Designing a nanobody against a bacterial phage protein

Target, a phage protein from bacteria: MSTPKTFRKKPVEIQAMRLVGDNGRIHAVYKWVEENTQGSFDPMAAQIPASGVSIDPATGYMLIATLEGVMQAKPGDWIIRGVQGEFYPCKPDIFEATYDEVSA

Starting nanobody, numbered sequentially along its chain: QVKLEESGGGLVQAGGSLRLSCAASGRIDSNFIMGWFRQTPGKERELVAAIILFIDKTHYADSVKGRFTISRDNAKSTVYLQMNSLKPEDTAVYYCAAIRFFGEPNYWGPGTQVTVSS

The predicted pose of the binder on its target:
Amino acid sequence: MSTPKTFRKKPVEIQAMRLVGDNGRIHAVYKWVEENTQGSFDPMAAQIPASGVSIDPATGYMLIATLEGVMQAKPGDWIIRGVQGEFYPCKPDIFEATYDEVSA
Amino acid sequence: QVKLEESGGGLVQAGGSLRLSCAASGRIDSNFIMGWFRQTPGKERELVAAIILFIDKTHYADSVKGRFTISRDNAKSTVYLQMNSLKPEDTAVYYCAAIRFFGEPNYWGPGTQVTVSS
């Protein structure tokens, strides 16, 4: 009979930027993702790239293309660059429970 | 606060053209997506075309690609929809929308009727 095994996550550092209400911050997050992925993509196209960033023209929310599909990022979410260089959104309560800022 | 008013709708024969205008009163900055939506009775409002101002990108529904063009004139705070090669299935009420990057509040015009006769 198989039972669940217990594992501990390896300590890693990631980079993140928060999608907060300032146009400058929102533009900076978009450019950060765009420059470090396959770039801007057309969210209305039949084929979506493996990585990229876009804006949903119907809602205004940021869209992140991942290998698992397109993920929606809402105002207040964090955009994470993971250890493999992949980008994905994270809800603020989950981010705050999961990460501490590394002080300079 | 943004107020939107559409104009340029009307009756046109299939194959014809119309140019819709959306005049905005109030400040339109890079924090907006400007879009055209359309709705026929009994159906939900659908996106036709949009321009995302802060990245200067346009998007079109598949049904209108190559026939419709969205554009803007920043000096007049006006957004346009050039509709060419019109088909009867393009008949709808067309709405201009200003959608904030953060999703609220969105602003809508009262709509303008476009009717394409066969």

All structures and binding outcomes here are computed predictions, not measurements.

Trial 1. Problem: With tyrosine in place of the binder's Phe101, in CDR3, would you expect stronger or weaker binding? Solution: Neither; predicted binding is comparable to before. Phenylalanine rests against target Ile26 and Ile55, while tyrosine keeps only Ile55. The added hydroxyl finds no hydrogen-bond partner on the target and seems to offer nothing to this greasy patch. The starting design remains the running best.

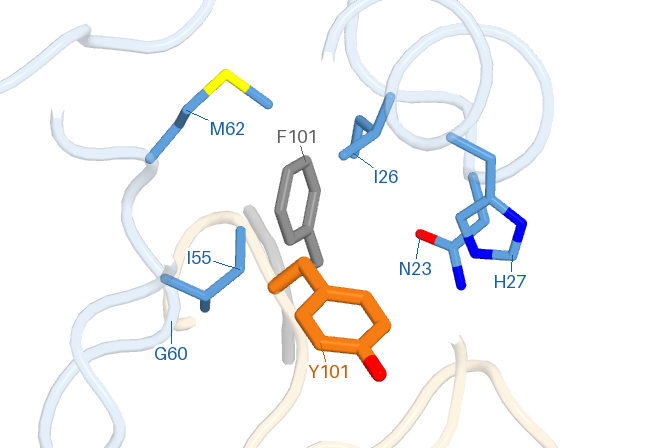
Tyrosine in place of Phe101 near target Ile26 and Ile55, with the old side chain gray, the new one orange and target residues blue. Each close-up shows one of several predicted models, with close polar atoms joined by dashes; only those that persist from model to model count as bonds in the text.

Trial 2. Problem: What happens to predicted affinity with arginine in place of the binder's Phe54, in CDR2? Solution: It falls sharply, and the change is dropped. Phenylalanine lies against target His27, Tyr30 and Ile55. With arginine, the binder cannot be placed reliably, so its new contacts are unknown. A flexible, charged side chain is probably a poor substitute for a ring on this largely aromatic and nonpolar surface.

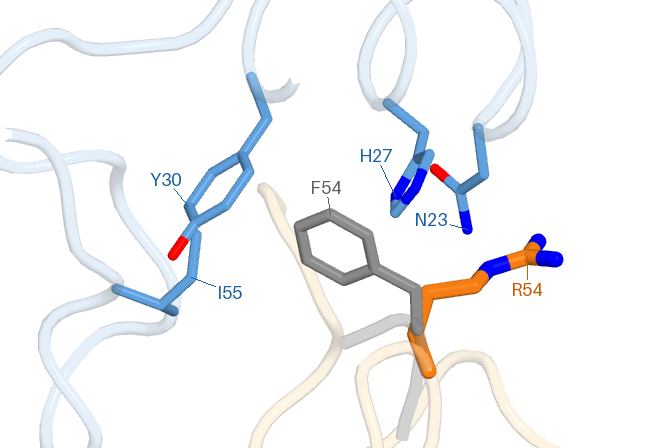
Arginine in place of Phe54, with target His27, Tyr30 and Ile55.

Trial 3. Problem: How does a binder with serine in place of Leu53 and phenylalanine in place of Ile55, both in CDR2, compare with the running best? Solution: It is predicted to outperform it, and becomes the new running best. Position 53 makes no lasting target contact with either side chain. At binder position 55, isoleucine reaches only target Tyr30, whereas phenylalanine also meets target His27 and Ile55. Elsewhere, the binder's Phe37 and Ala50 gain contact with target Ala58 and Pro57, respectively. Broader packing by the ring is a plausible explanation, but this trial cannot separate the two changes.

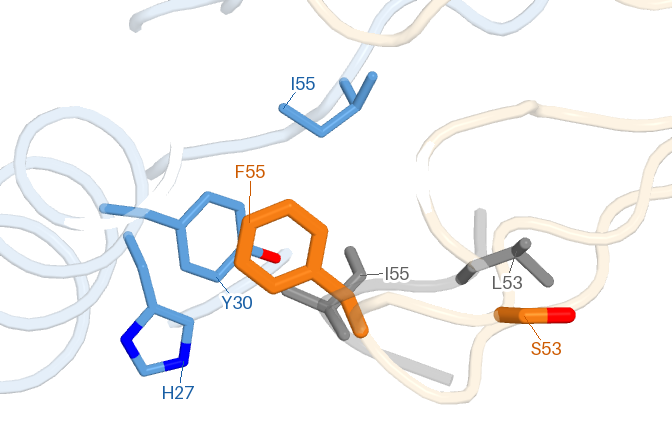
Phenylalanine in place of Ile55 and serine in place of Leu53, with target His27, Tyr30 and Ile55.

Trial 4. Problem: Would arginine in place of Asn31 in CDR1, together with aspartate in place of Phe54 in CDR2, make a stronger or weaker binder? Solution: Much weaker, by prediction, and neither change is kept. The binder's Asn31 hydrogen-bonds to target Asn23, which arginine only grazes. Phe54, now lying against target Asn23 and His27, gives way to an aspartate that trades this packing for a hydrogen bond to Asn23. Either loss could contribute.

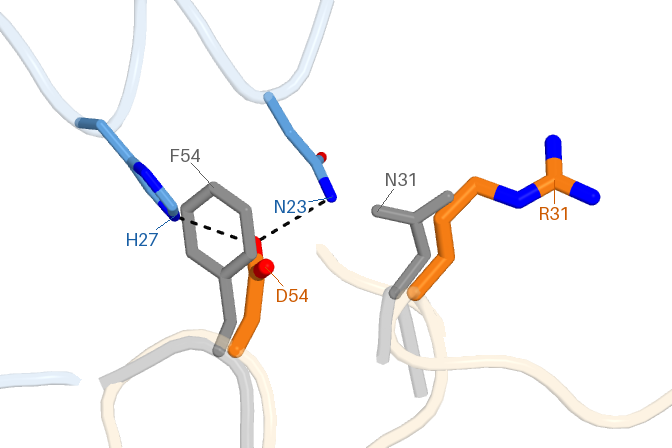
Aspartate in place of Phe54 and arginine in place of Asn31, with target Asn23 and His27.

Trial 5. Problem: Describe the effect on predicted affinity of arginine in place of the binder's Lys57, in CDR2. Solution: Predicted affinity falls, so lysine stays. Lysine hydrogen-bonds to target Ser40; arginine keeps that bond and adds a salt bridge to target Glu34. The contacts do not explain the decline. In general, an exposed salt bridge may not repay the cost of shedding water and immobilizing a long side chain.

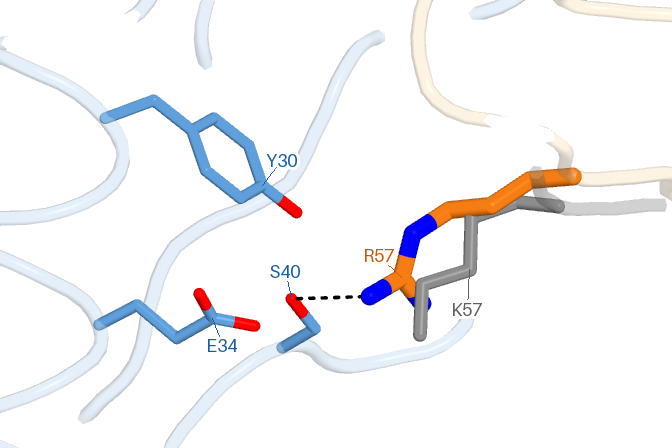
Arginine in place of Lys57, with target Glu34 and Ser40.

Trial 6. Problem: Evaluate leucine in place of the binder's Phe101, in CDR3, against the running best. Solution: It is expected to bind better, and leucine is carried forward. Phenylalanine presses against target Ile26 and Ile55, while leucine only brushes target Ile55 and Gly60, so the gain is not explained by more contact. Since tyrosine brings no benefit here either, a smaller nonpolar side chain may let the loop settle more comfortably than a ring does.

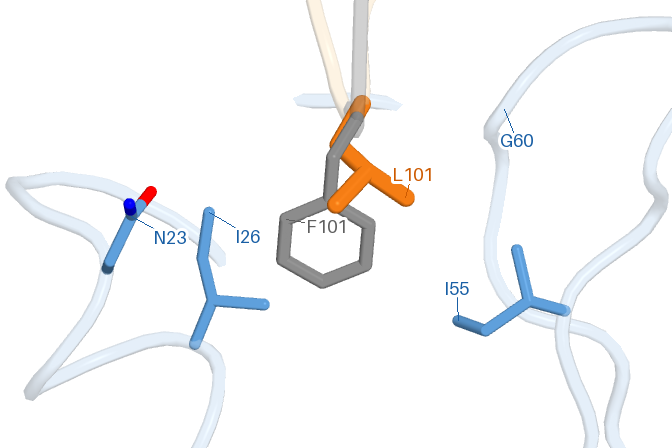
Leucine in place of Phe101, with target Ile26, Ile55 and Gly60.

Trial 7. Problem: With tryptophan in place of the binder's Phe102, in CDR3, would you call the result stronger or weaker? Solution: Stronger, as modelled, and it becomes the running best. Phenylalanine contacts target Ile26, Ile55, Tyr61 and Met62, and its backbone hydrogen-bonds to that of target Gly60. Tryptophan retains all of this except Tyr61, reaches target His27 and Tyr30, and adds a hydrogen bond to target Asn23. Its larger ring system, which carries a hydrogen-bond donor, appears to suit a nonpolar site with a polar edge. The gain comes despite three lost contacts: binder Ile33 with target Pro57, binder Phe54 with target Asn23, and the hydrogen bond from binder His59 to target Asp42.

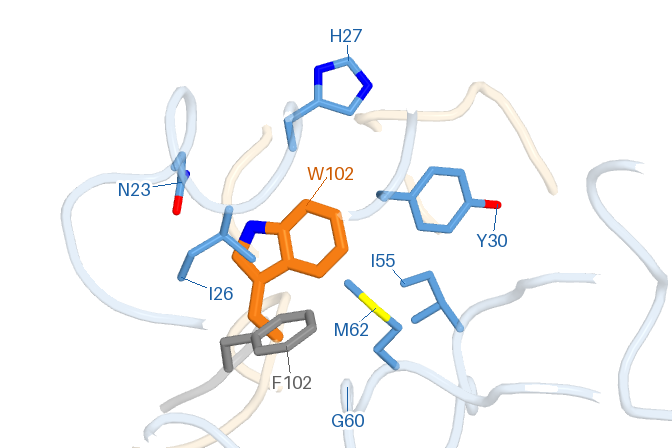
Tryptophan in place of Phe102, with target Asn23, Ile26, His27, Tyr30, Ile55, Gly60 and Met62.

Trial 8. Problem: How does predicted affinity respond to aspartate in place of the binder's Asn106, in CDR3? Solution: It falls, and asparagine is retained. Both side chains make only glancing contact with target Thr59. Elsewhere, the Ile33 contact and His59 hydrogen bond return, and the binder's Trp102 gains packing against target Asn23, so the contacts do not account for the result. A negative charge without a partner at the rim of the interface may be unfavorable.

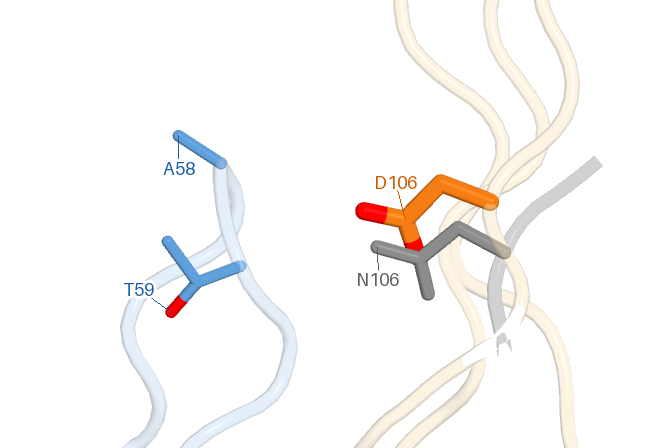
Aspartate in place of Asn106, with target Ala58 and Thr59.

Trial 9. Problem: How does aspartate in place of the binder's Phe54, this time alone, compare with the running best? Solution: It is predicted to fall far short and is discarded. Packing against target His27 is again exchanged for a hydrogen bond to target Asn23. The binder's Trp102 also loses target His27 and Tyr30, and its Ile52 loses target Pro57, although the Ile33 contact and His59 hydrogen bond reappear. Aspartate alone is thus enough for a large predicted loss. With both charges faring badly at this CDR2 position, the ring probably helps hold a cluster of aromatic contacts together.

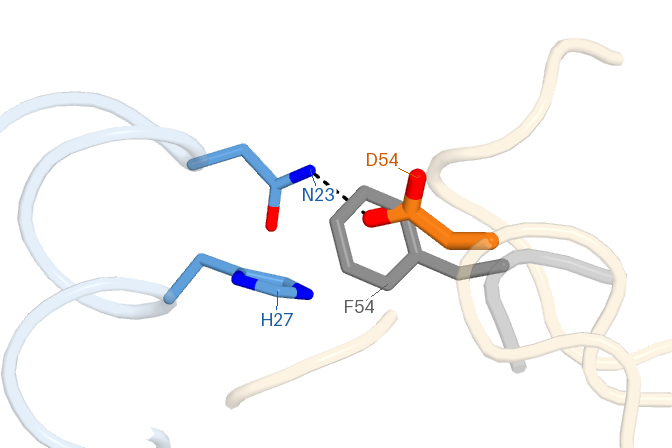
Aspartate in place of Phe54, with target Asn23 and His27.

Trial 10. Problem: Would leucine in place of the binder's Phe55, in CDR2, give stronger or weaker binding? Solution: Weaker in the prediction, so phenylalanine stays. Leucine keeps target Tyr30 and Ile55 but misses target His27, which the binder's Trp102 also loses. The binder's Ile52 and His59 leave target Pro57, while Ile33 regains it and His59 engages target Asp42. Neither leucine nor the original isoleucine reaches His27, suggesting that a broad, flat ring spans this patch better than a branched chain.

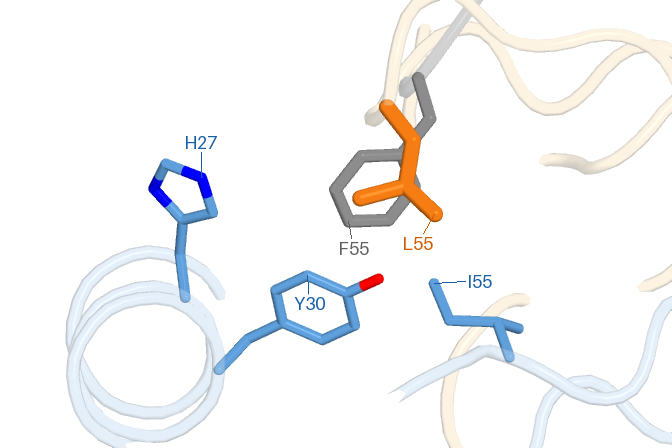
Leucine in place of Phe55, with target His27, Tyr30 and Ile55.

Trial 11. Problem: Describe the effect on predicted affinity of glycine in place of the binder's Pro105, in CDR3. Solution: Predicted affinity holds steady, and the running best is unchanged. Neither residue has a consistent target contact, but the neighbors shift. The binder's Gly103 gains a backbone hydrogen bond with target Gly60, and its Glu104 swaps a hydrogen bond to target Tyr61 for packing against target Pro75. Binder Ile33 also regains target Pro57. The more flexible loop seems to find a different but equally useful arrangement.

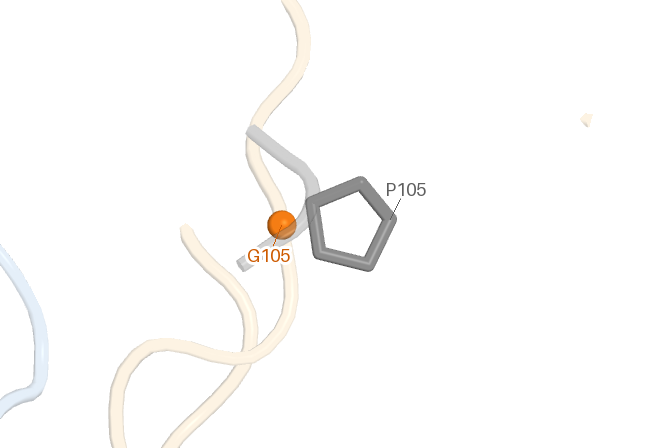
Glycine in place of Pro105, with no target residue near enough to be drawn.

Trial 12. Problem: Evaluate a binder with asparagine in place of His59 in CDR2 and histidine in place of Arg100 in CDR3. Solution: It is expected to underperform the running best, and both changes are dropped. His59 lies against target Pro43, Met44 and Pro57; asparagine loses Pro43 but hydrogen-bonds to target Asp42. Arg100 skims target Asn23, Thr59 and Gly60, and histidine only the last two. Binder Ile33 replaces Ile52 against target Pro57, and binder Glu104 loses its bond to target Tyr61. Reduced packing may matter, but neither change can be singled out.

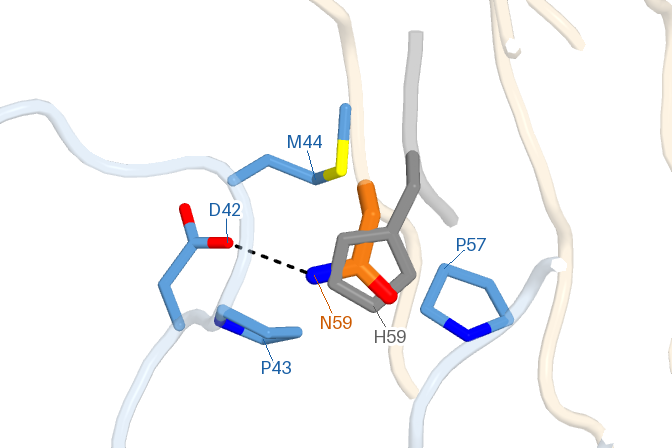
Asparagine in place of His59, with target Asp42, Pro43, Met44 and Pro57.

Trial 13. Problem: With aspartate in place of Ser30 in CDR1 and glycine in place of Pro105 in CDR3, is the binder stronger or weaker? Solution: Neither; predicted binding is about the same, and the pair is not adopted. Neither position holds a target contact before or after. The binder's Gly103 and Glu104 rearrange as with the glycine alone, and its His59 hydrogen-bonds to target Asp42. The new charge is probably tolerated because it stays clear of the target.

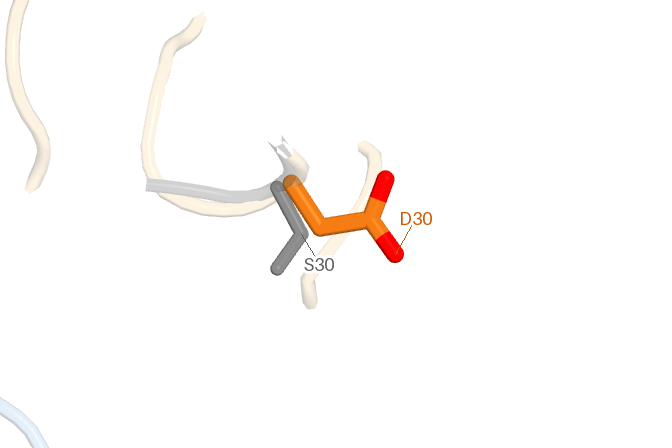
Aspartate in place of Ser30, with no target residue within drawing range.

Trial 14. Problem: What happens to predicted affinity with glycine in place of both the binder's Asp56 in CDR2 and its Pro105 in CDR3? Solution: It stays level, so the running best stands. Neither position engages the target consistently, with the old residues or the new. The same CDR3 rearrangement appears, along with the hydrogen bond from binder His59 to target Asp42. Although it sits beside Phe55, the Asp56 side chain seems to contribute little.

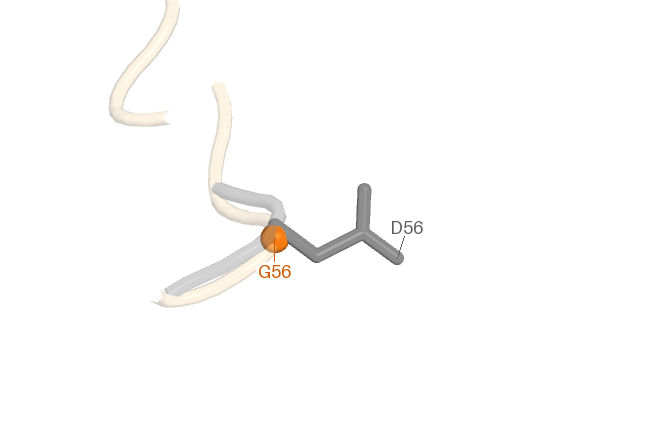
Glycine in place of Asp56, with no target residue close enough to show.

Trial 15. Problem: How does aspartate in place of the binder's Glu104, in CDR3, compare with the running best? Solution: It is predicted to match it, and glutamate is kept. Both acids hydrogen-bond to target Tyr61, and the shorter aspartate also rests against that residue. Either length apparently serves, and the extra contact brings no clear gain.

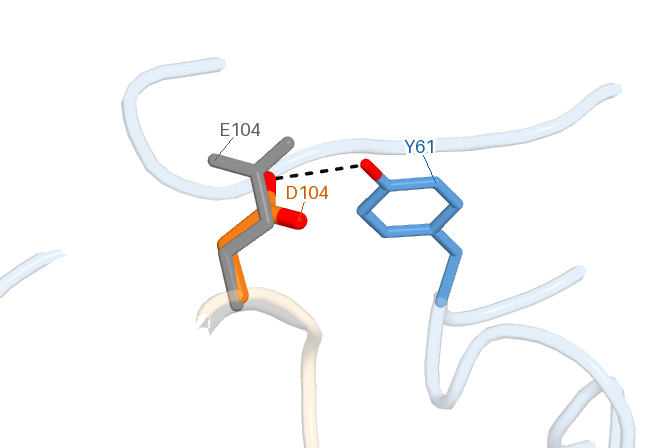
Aspartate in place of Glu104, with target Tyr61.

Trial 16. Problem: Would proline in place of the binder's Ile99, in CDR3, make binding stronger or weaker? Solution: Far weaker, by prediction, and the change is rejected. Isoleucine sits against target Thr59; with proline, no dependable bound arrangement emerges. Proline restricts the backbone and lacks an amide hydrogen, so it may distort the stretch that positions Leu101 and Trp102.

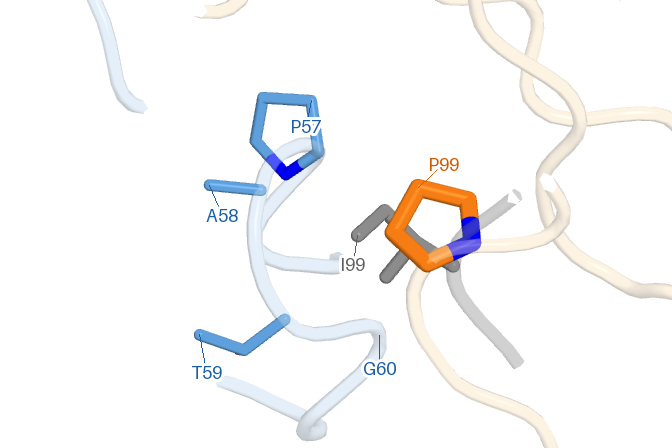
Proline in place of Ile99, with target Pro57, Ala58, Thr59 and Gly60.

The best design overall comes from trial 7 and carries Ser53, Phe55, Leu101 and Trp102. It is predicted to bind far better than the starting nanobody, and its interface is modelled with confidence.

Final sequence: QVKLEESGGGLVQAGGSLRLSCAASGRIDSNFIMGWFRQTPGKERELVAAIISFFDKTHYADSVKGRFTISRDNAKSTVYLQMNSLKPEDTAVYYCAAIRLWGEPNYWGPGTQVTVSS

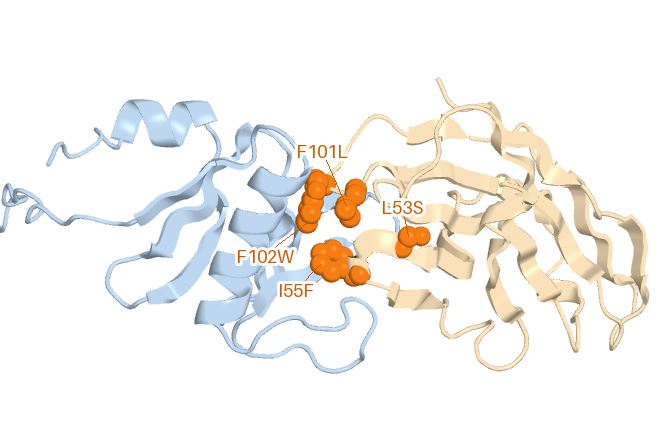
The final complex, with the target pale blue, the binder pale orange and side chains that differ from the start as orange spheres.

What does this target want from a binder? The predictions favor aromatic coverage of the surface formed by target Ile26, His27, Tyr30, Ile55 and Met62. Tryptophan at binder position 102 spans it while hydrogen-bonding to target Asn23 and, through the backbone, Gly60. Phenylalanines at binder positions 54 and 55 complete the cluster, while position 101 does better with leucine than with a ring.

Around this core, the binder's Phe37, Leu47, Ile52, His59 and Ile99 cover target Pro43, Met44 and the loop from Pro57 to Thr59. Its Asn31 hydrogen-bonds to target Asn23, and either acid at position 104 can bond to target Tyr61. Binder positions 30, 56 and 105 tolerate the changes tried.

The predictions most strongly disfavor a charge at binder position 54 and proline at 99. They also count against leucine at 55, arginine at 57, aspartate at 106, and asparagine at 59 paired with histidine at 100. An added hydrogen bond or salt bridge does not by itself improve predicted binding, least of all when it costs aromatic packing.